The target is Follicle cell protein 3C-1 from Anopheles, possibly a single domain of it.

Target sequence: MADLQRNSITNVPCTCAIFLTGQFNRFNRTEQPKGNPGIQLELMQHFPCTTSGNKQCSNKCLDAIVKHLPNSQNVICATIDRDCFRERAYLFYQNCTPRWVNSNISAGKEFCCQNDEPMRCNLMAELIRQSLRETTATNTTDTSSEQDISVER

Starting nanobody (VHH) binder, numbered sequentially along the chain: QVQLQESGGGLVQAGGSLRLSCAVSGSTFSILSVDWYRQAPGKQRELVASLSSDGTTKYADSVKGRFTITRDNAKNTVYLQMNSLKPEDTAVYYCHALLQNRRPRNQLLLYWGQGTQVTVSS

A model of the two together, with the target as the first chain:
Amino acid sequence: MADLQRNSITNVPCTCAIFLTGQFNRFNRTEQPKGNPGIQLELMQHFPCTTSGNKQCSNKCLDAIVKHLPNSQNVICATIDRDCFRERAYLFYQNCTPRWVNSNISAGKEFCCQNDEPMRCNLMAELIRQSLRETTATNTTDTSSEQDISVER
Amino acid sequence: QVQLQESGGGLVQAGGSLRLSCAVSGSTFSILSVDWYRQAPGKQRELVASLSSDGTTKYADSVKGRFTITRDNAKNTVYLQMNSLKPEDTAVYYCHALLQNRRPRNQLLLYWGQGTQVTVSS
């Protein structure tokens, strides 16, 4: 729920974040992402509190991340403090208010993280399949994560 | 409060060398990456050299082979070595740095230095 009457009062400088698909609901735009973003970058720059200013902030965020963090897998995996399997990175921004807005800009690749490190997704898929062949407790407990988009388990 | 400061500018004869420094002070932030820009009077600010967080360096064609970025992790400082200087290298040089503070949370800032004047006389 956005409070448009407070946008100019807070005047939050343009701030960028990368959230992975397990951290937000792509179908509910009012829901804020959960957990630690993989990247949070403050640009120390203000843009107008308008549609045009929001677009400028979003573009500056993309430029800054692409230029300065081109191989961000290590940073993302070290920062999100959880494992992830085949999640895509989405660019979010804040401009003027302290609410994250999904830019709908996404990296083209899927991210896999285990124990704070990047892992090839095909390798991780094989390890998961091997774990499931154990006929044991993995079938009996529904991790609440099926309905929980939270990045932390 | 965080400050990003360039130093090492000055007056030098054509063909000479200077080494610029970009250092963060006043905080626990460290430098992850740096872009060096320059701006001559009446001209747009232009990128001349880049050091990415993964260690990759890139240079503008006008300075390639003459300028070199290096990093001293112990001093948390990035340098721009400028050799074979030409009068057209005269400009104010700025570092634009990605800064990181891991405590209490991973915090990243992208910040401009104040600039240092380089003047190359013929």
């Amino acid at each position: 729920m956005a409070d448009l009457q407070r946008n100019s009062i807070t005047n939050v400088p343009c701030t960028c974040a990368i959230f992975l698909t397990g951290q937000f609901n792509r179908f509910n735009r009012t829901e804020q992402p959960k957990g630690n973003p993989g990247i949070q970058l403050e640009l120390m720059q203000h843009f107008p509190c308008t549609t045009s200013g929001n677009k400028q902030c979003s573009n500056k965020c993309l430029d800054a991340i692409v230029k300065h963090l081109p191989n961000s897998q290590n940073v993302i995996c070290a920062t999100i403090d959880r494992d992830c399997f085949r999640e895509r990175a989405y660019l979010f921004y804040q401009n003027c208010t302290p609410r994250w807005v999904n830019s709908n800009i996404s990296a083209g690749k899927e991210f896999c993280c285990q124990n704070d490190e990047p892992m090839r997704c095909n390798l991780m898929a094989e390890l998961i399949r091997q774990s499931l062949r154990e006929t044991t407790a993995t079938n009996t407990t529904d991790t609440s994560s099926e309905q929980d988009i939270s990045v932390e388990r | 409060q965080v400050q990003l400061q360039e130093s090492g500018g000055g007056l030098v004869q054509a063909g000479g060398s200077l080494r610029l420094s970009c250092a963060v002070s006043g905080s626990t932030f460290s430098i992850l990456s740096v872009d060096w820009y320059r701006q001559a009077p009446g001209k747009q600010r232009e990128l001349v050299a880049s050091l990415s967080s993964d260690g990759t360096t890139k240079y503008a064609d006008s300075v390639k082979g003459r300028f070199t970025i290096t990093r001293d992790n112990a001093k948390n400082t990035v340098y721009l070595q400028m050799n074979s200087l030409k009068p057209e290298d005269t400009a104010v040089y700025y570092c634009h740095a990605l800064l990181q503070n891991r405590r209490p949370r991973n915090q990243l800032l992208l910040y401009w230095g104040q600039g240092t004047q380089v003047t190359v006389s013929s």

All structures and binding effects described here are predicted by computation, and none has been measured.

The first step makes the replacement L98F in the binder's CDR3. Its likely effect is that binding gets weaker. The original leucine rests against target L69, whereas the phenylalanine variant cannot be placed on the target with confidence. A larger, stiffer side chain may be hard to accommodate in this version of the loop, but there are no dependable new contacts to test that idea against. The starting sequence remains the working design.

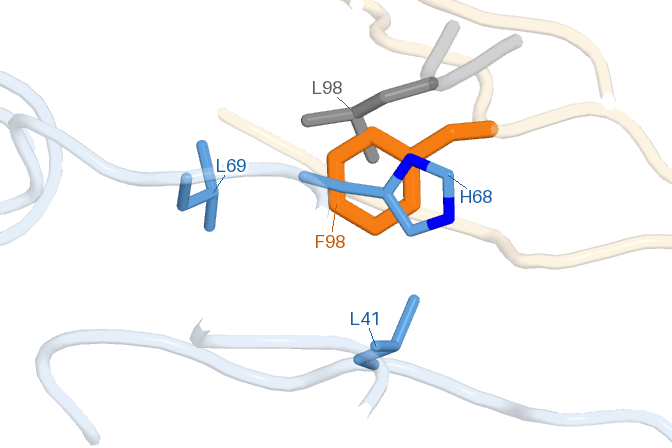
Close-up of binder L98F with target L41, H68 and L69, showing the old side chain in gray, the new one in orange and the target residues in blue. Throughout, dashed lines are the polar contacts of just the one model drawn; the description keeps to bonds found in a majority of the models.

The next step is L108F, also in CDR3, and predicted binding goes up. Binder L108 only grazes target Q40, L41 and L69. F108 settles against target L41, L69 and V75, and its backbone forms hydrogen bonds with the backbone of Q40 and E42, both in a target strand. The broad ring plausibly fills a hydrophobic patch that leucine covers poorly, holding the loop where it can pair with that strand. L108F enters the working design.

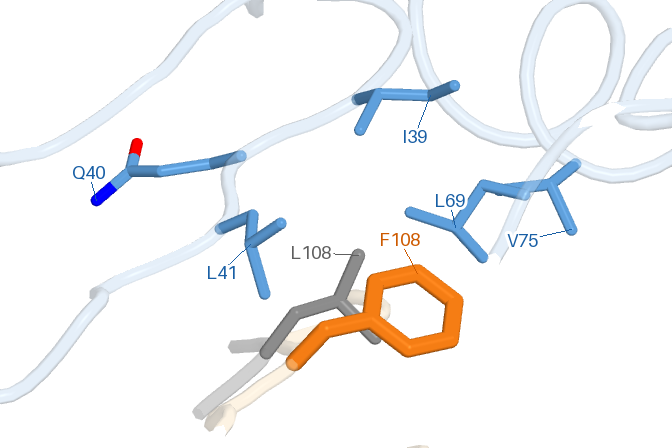
Close-up of binder L108F with target I39, Q40, L41, L69 and V75.

The same binder position then receives F108V. This variant's affinity probably sinks far below that of the working design. No reliable bound arrangement emerges to replace the ring contacts and backbone pairing of F108. Valine is hydrophobic but short, so the result suggests that spanning target L41, L69 and V75 takes reach and surface area as well as nonpolar character. F108 stays.

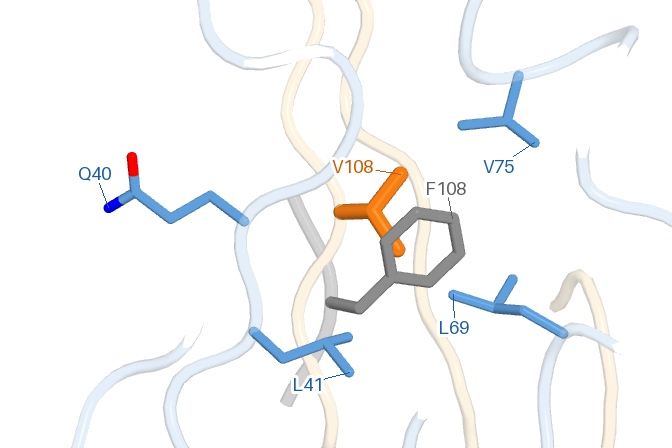
Close-up of binder F108V with target Q40, L41, L69 and V75.

One residue along CDR3, L109I likely makes the nanobody a tighter binder than the working design. Binder L109 lies against target E42 and M44, while I109 keeps only the M44 contact, and neighboring binder L110 loses its contact with target L43. These losses do not explain the gain. Isoleucine branches close to the backbone and tends to favor extended conformations, which could suit a segment running beside a target strand, though this is conjecture. L109I is carried forward.

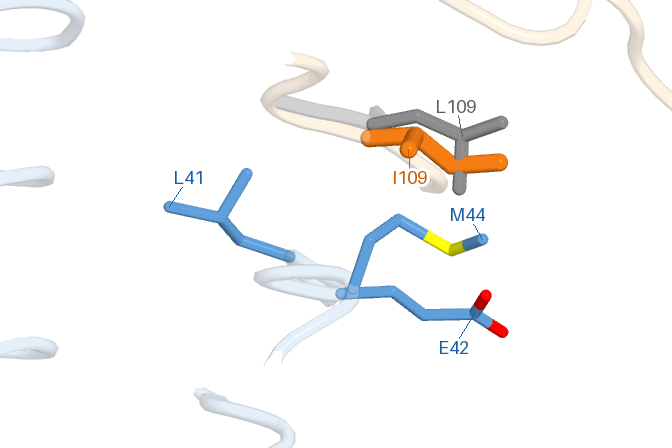
Close-up of binder L109I with target L41, E42 and M44.

The following step combines L98F+Q107R in CDR3. Predicted affinity for the target is improved. In the working design, binder L98 only brushes target L41, H68 and L69, and F98 makes firm contact with all of them. Binder Q107 has a glancing contact with target Q40, whereas the positively charged R107 forms a salt bridge with target E42. Binder L110 also regains its contact with target L43.

Both new side chains are chemically well matched to their surroundings, and neither can take the credit alone. L98F was unfavorable by itself in the starting sequence, so its value may depend on R107 or on the replacements already made at 108 and 109. Both replacements join the working design.

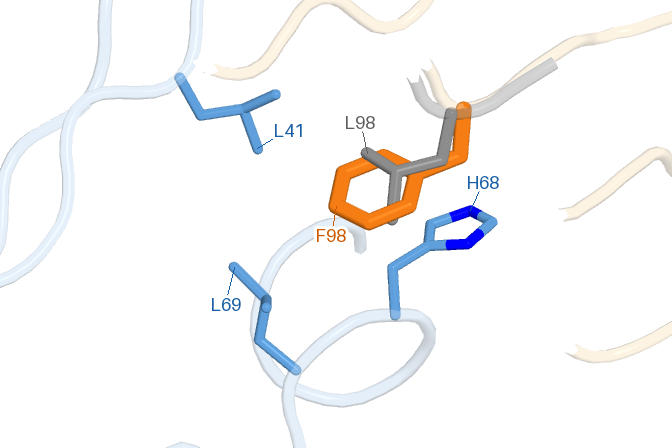
Close-up of binder L98F with target L41, H68 and L69.

L110F, in CDR3, is predicted to render the binder much less potent at binding the target. Binder L110 sits against target L43 and the helix residue H68, while its backbone hydrogen-bonds to that of target E42. With phenylalanine there, the position of the binder on the target becomes uncertain. One reading is that the space between strand and helix suits the shape of leucine and cannot take a rigid ring without disturbance. L110 is retained.

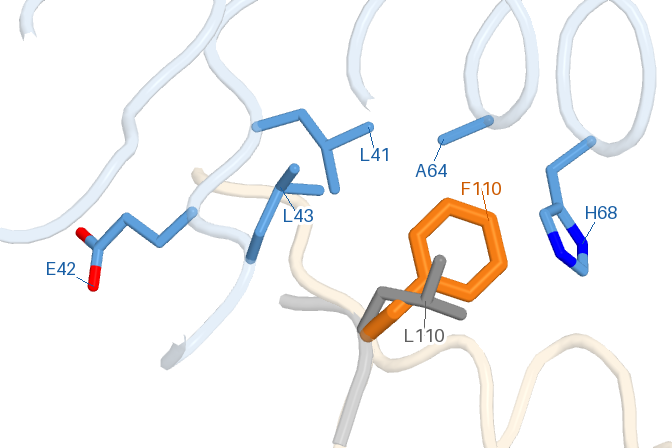
Close-up of binder L110F, with the variant laid onto the earlier design's pose, alongside target L41, E42, L43, A64 and H68.

The next replacement is F98S, and its likely effect is that binding gets much weaker. Binder F98 covers target L41, H68 and L69, and the serine variant yields no trustworthy model of the complex. A small polar side chain would leave this largely hydrophobic surface uncovered. Although phenylalanine did not help the starting sequence, the working design now appears to rely on nonpolar bulk here, and it keeps F98.

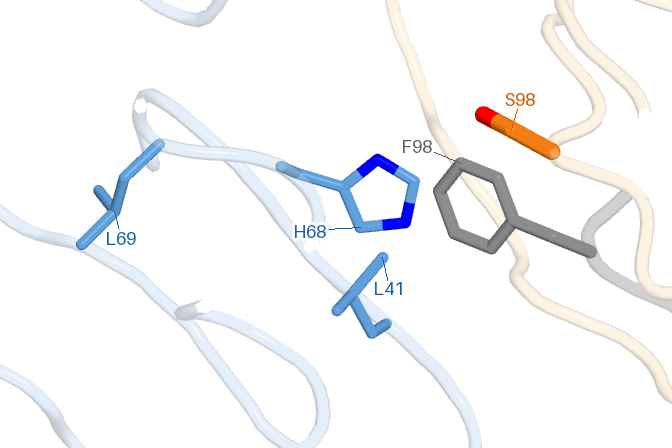
Close-up of binder F98S with target L41, H68 and L69.

With the CDR3 pair F108K+I109Y, predicted binding goes down sharply. Beforehand, binder F108 contacts target L41, L69 and V75 and pairs with the strand backbone, while binder I109 at this stage touches both E42 and M44 of the target. The variant finds no well-defined placement. Lysine would bring a charge into a hydrophobic patch, and tyrosine would put a large ring where a compact side chain sits. Either could be responsible, and neither is adopted.

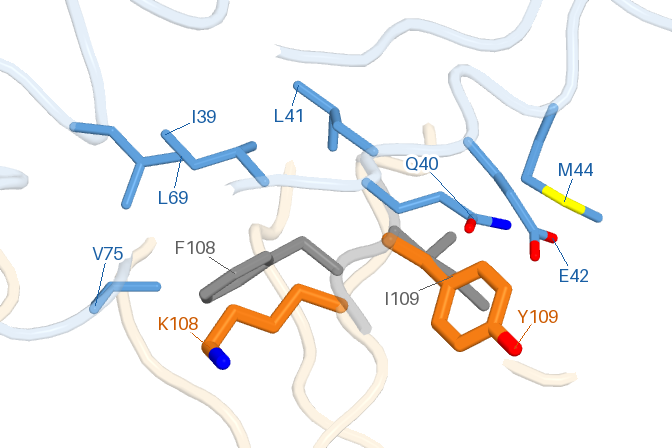
Close-up of binder F108K+I109Y, with the variant laid onto the earlier design's pose, alongside target I39, Q40, L41, E42, M44, L69 and V75.

Another step at binder position 110 introduces L110N. The variant's affinity probably falls far below that of the working design. Where leucine gives contacts with target L43 and H68 and a backbone bond to E42, asparagine gives no credible binding geometry. Its amide is close to leucine in size but is costly to bury without hydrogen-bond partners. Taken with L110F, this suggests that the site selects for both nonpolar character and shape. The working design is unchanged.

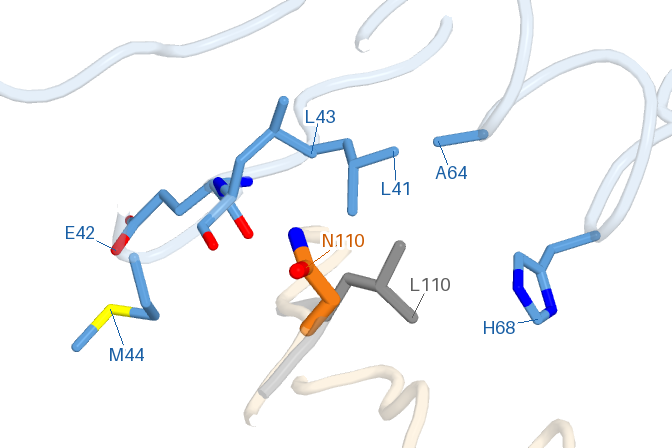
Close-up of binder L110N, with the variant laid onto the earlier design's pose, alongside target L41, E42, L43, M44, A64 and H68.

F108I+Y111T, both in CDR3, likely makes the nanobody a far looser binder than the working design. The pair removes the binder F108 ring from target L41, L69 and V75 and the binder Y111 ring from target M44, and the resulting complex is too uncertain for contacts to be assigned. Both new side chains are smaller and branch near the backbone. The loss echoes F108V, but the share due to Y111T cannot be separated. Both aromatic residues are kept.

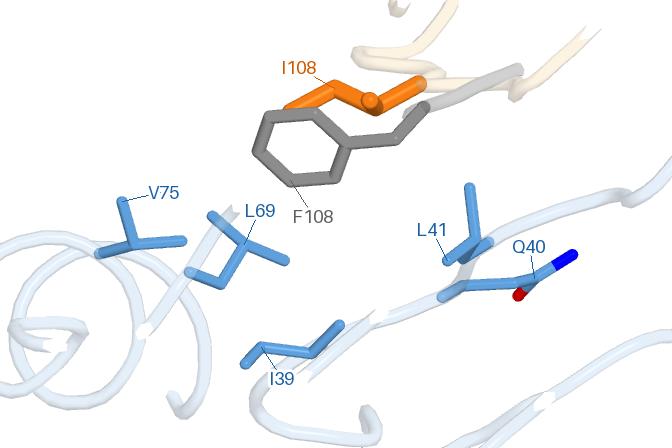
Close-up of binder F108I, with the variant laid onto the earlier design's pose, alongside target I39, Q40, L41, L69 and V75.

The next step joins a CDR1 replacement to one in CDR3, F29Y+P104V. Predicted affinity for the target is greatly improved. Neither binder position holds a persistent contact with the target before or after, and the differences appear elsewhere in CDR3. Binder N106 gains a hydrogen bond to the backbone of target P37 and a backbone-to-backbone bond with target Q40. Binder F108 picks up target I39 and lets go of V75. Binder R105 loses its contact with target N36, and the salt bridge between binder R107 and target E42 disappears.

The effect therefore seems indirect. Exchanging proline for valine frees the backbone and might let the loop extend its pairing along the target strand, but a contribution from the added hydroxyl of Y29 cannot be excluded. The salt bridge is evidently dispensable in this arrangement. Both replacements pass into the working design.

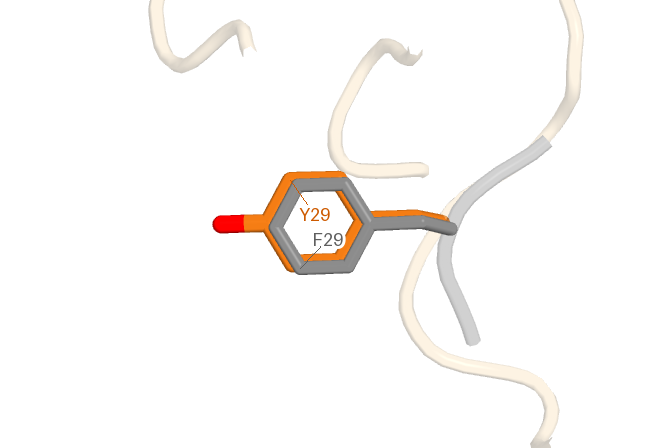
Close-up of binder F29Y, with no target residue near enough to be drawn.

N106V, in CDR3, is expected to render the binder far less potent at binding the target. Binder V106 preserves the backbone bond to target Q40 and the contact with T79, and it adds contacts with target G38 and V75. However, it has no side-chain amide, and the hydrogen bond to the backbone of target P37 is gone. That bond probably anchors this end of the loop in a way that extra nonpolar contact cannot match. N106 stays.

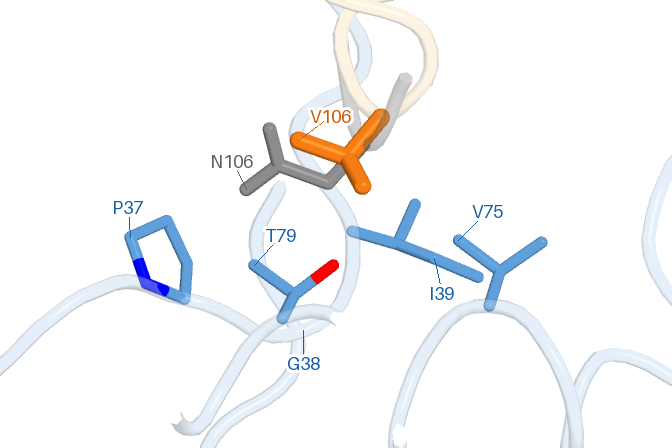
Close-up of binder N106V with target P37, G38, I39, V75 and T79.

The likely effect of the CDR3 pair F98L+L110I is that binding gets much weaker. Binder F98 spans target L41, H68 and L69, but L98 reaches only H68. Binder L110, which in the working design now contacts target L41, L43, A64 and H68, gives way to an isoleucine that keeps L41, H68 and the backbone bond to E42 but misses L43 and A64. Both replacements remain hydrophobic, yet each covers less of the target, and the loss may come from either or both. Neither is carried forward.

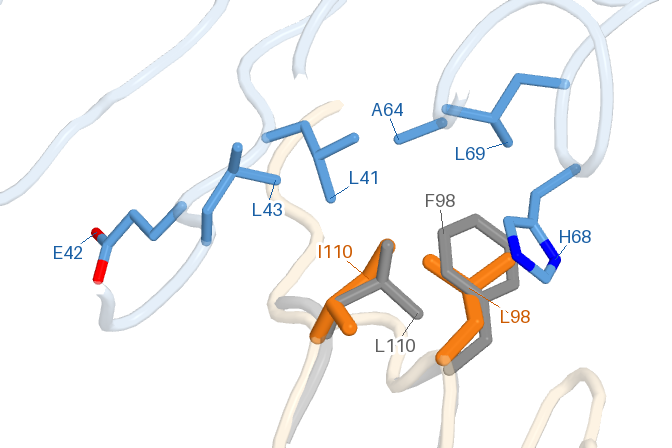
Close-up of binder F98L+L110I with target L41, E42, L43, A64, H68 and L69.

With F108W+L110F, again in CDR3, predicted binding drops steeply. Binder W108 keeps target I39 and L69 and reaches V75, but loses the contact that F108 has with L41. Binder F110 retains target L41 and H68 while giving up L43 and A64. The backbone bonds from both positions survive, but the salt bridge between binder D35 in CDR1 and target K67 is lost. The larger rings may shift the binder out of its close fit. Since L110F alone was already unfavorable in an earlier design, this step says little about tryptophan itself. The working design stands.

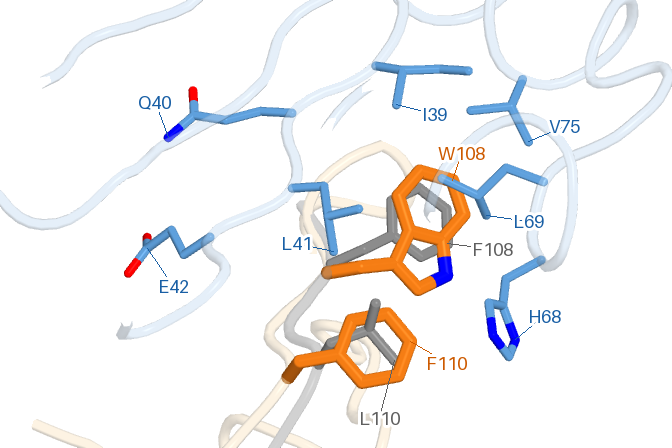
Close-up of binder F108W+L110F with target I39, Q40, L41, E42, H68, L69 and V75.

A further CDR3 step makes I109P+L110Y. This variant's affinity probably lies far below that of the working design. Binder I109 rests on target E42 and M44, and binder L110 nestles among target L41, L43, A64 and H68, whereas the variant has no convincing bound position. Proline could distort a segment that pairs with the target backbone, and tyrosine repeats the ring already tried at 110, with a hydroxyl added. Their effects cannot be told apart, and neither is adopted.

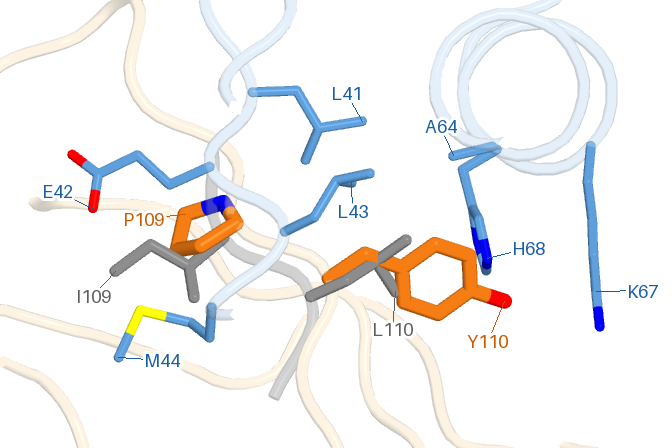
Close-up of binder I109P+L110Y, with the variant laid onto the earlier design's pose, alongside target L41, E42, L43, M44, A64, K67 and H68.

The best design overall carries F29Y+L98F+P104V+Q107R+L108F+L109I. It is predicted to bind far better than the starting nanobody, and its interface is modelled with confidence.

Final sequence: QVQLQESGGGLVQAGGSLRLSCAVSGSTYSILSVDWYRQAPGKQRELVASLSSDGTTKYADSVKGRFTITRDNAKNTVYLQMNSLKPEDTAVYYCHAFLQNRRVRNRFILYWGQGTQVTVSS

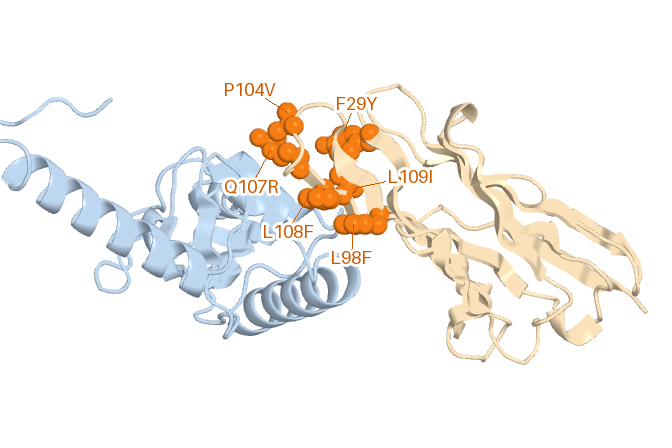
The whole final complex, with the target in pale blue, the binder in pale orange and the side chains that differ from the start as orange spheres.

The predictions favor a binder whose CDR3 pairs with the target backbone at Q40 and E42 while covering the hydrophobic surface between that strand and the helix bearing A64 and H68. On the binder, they favor phenylalanine at 108 against target I39, L41 and L69, phenylalanine at 98 over target L41, H68 and L69 once the rest of the loop supports it, and leucine at 110 reaching target L43 and A64. Binder position 106 prefers asparagine, which can hydrogen-bond to the backbone of target P37. Binder I109 and Y111 cover target M44, binder R107 rests on target Q40, and binder D35 supplies an acidic partner for target K67. Binder Y29 and V104 are favored as a pair despite making no steady contact.

The predictions argue against small or polar side chains at binder positions 98, 108 and 110, against rings at 110, and against trading the hydrogen bond at 106 for more nonpolar contact.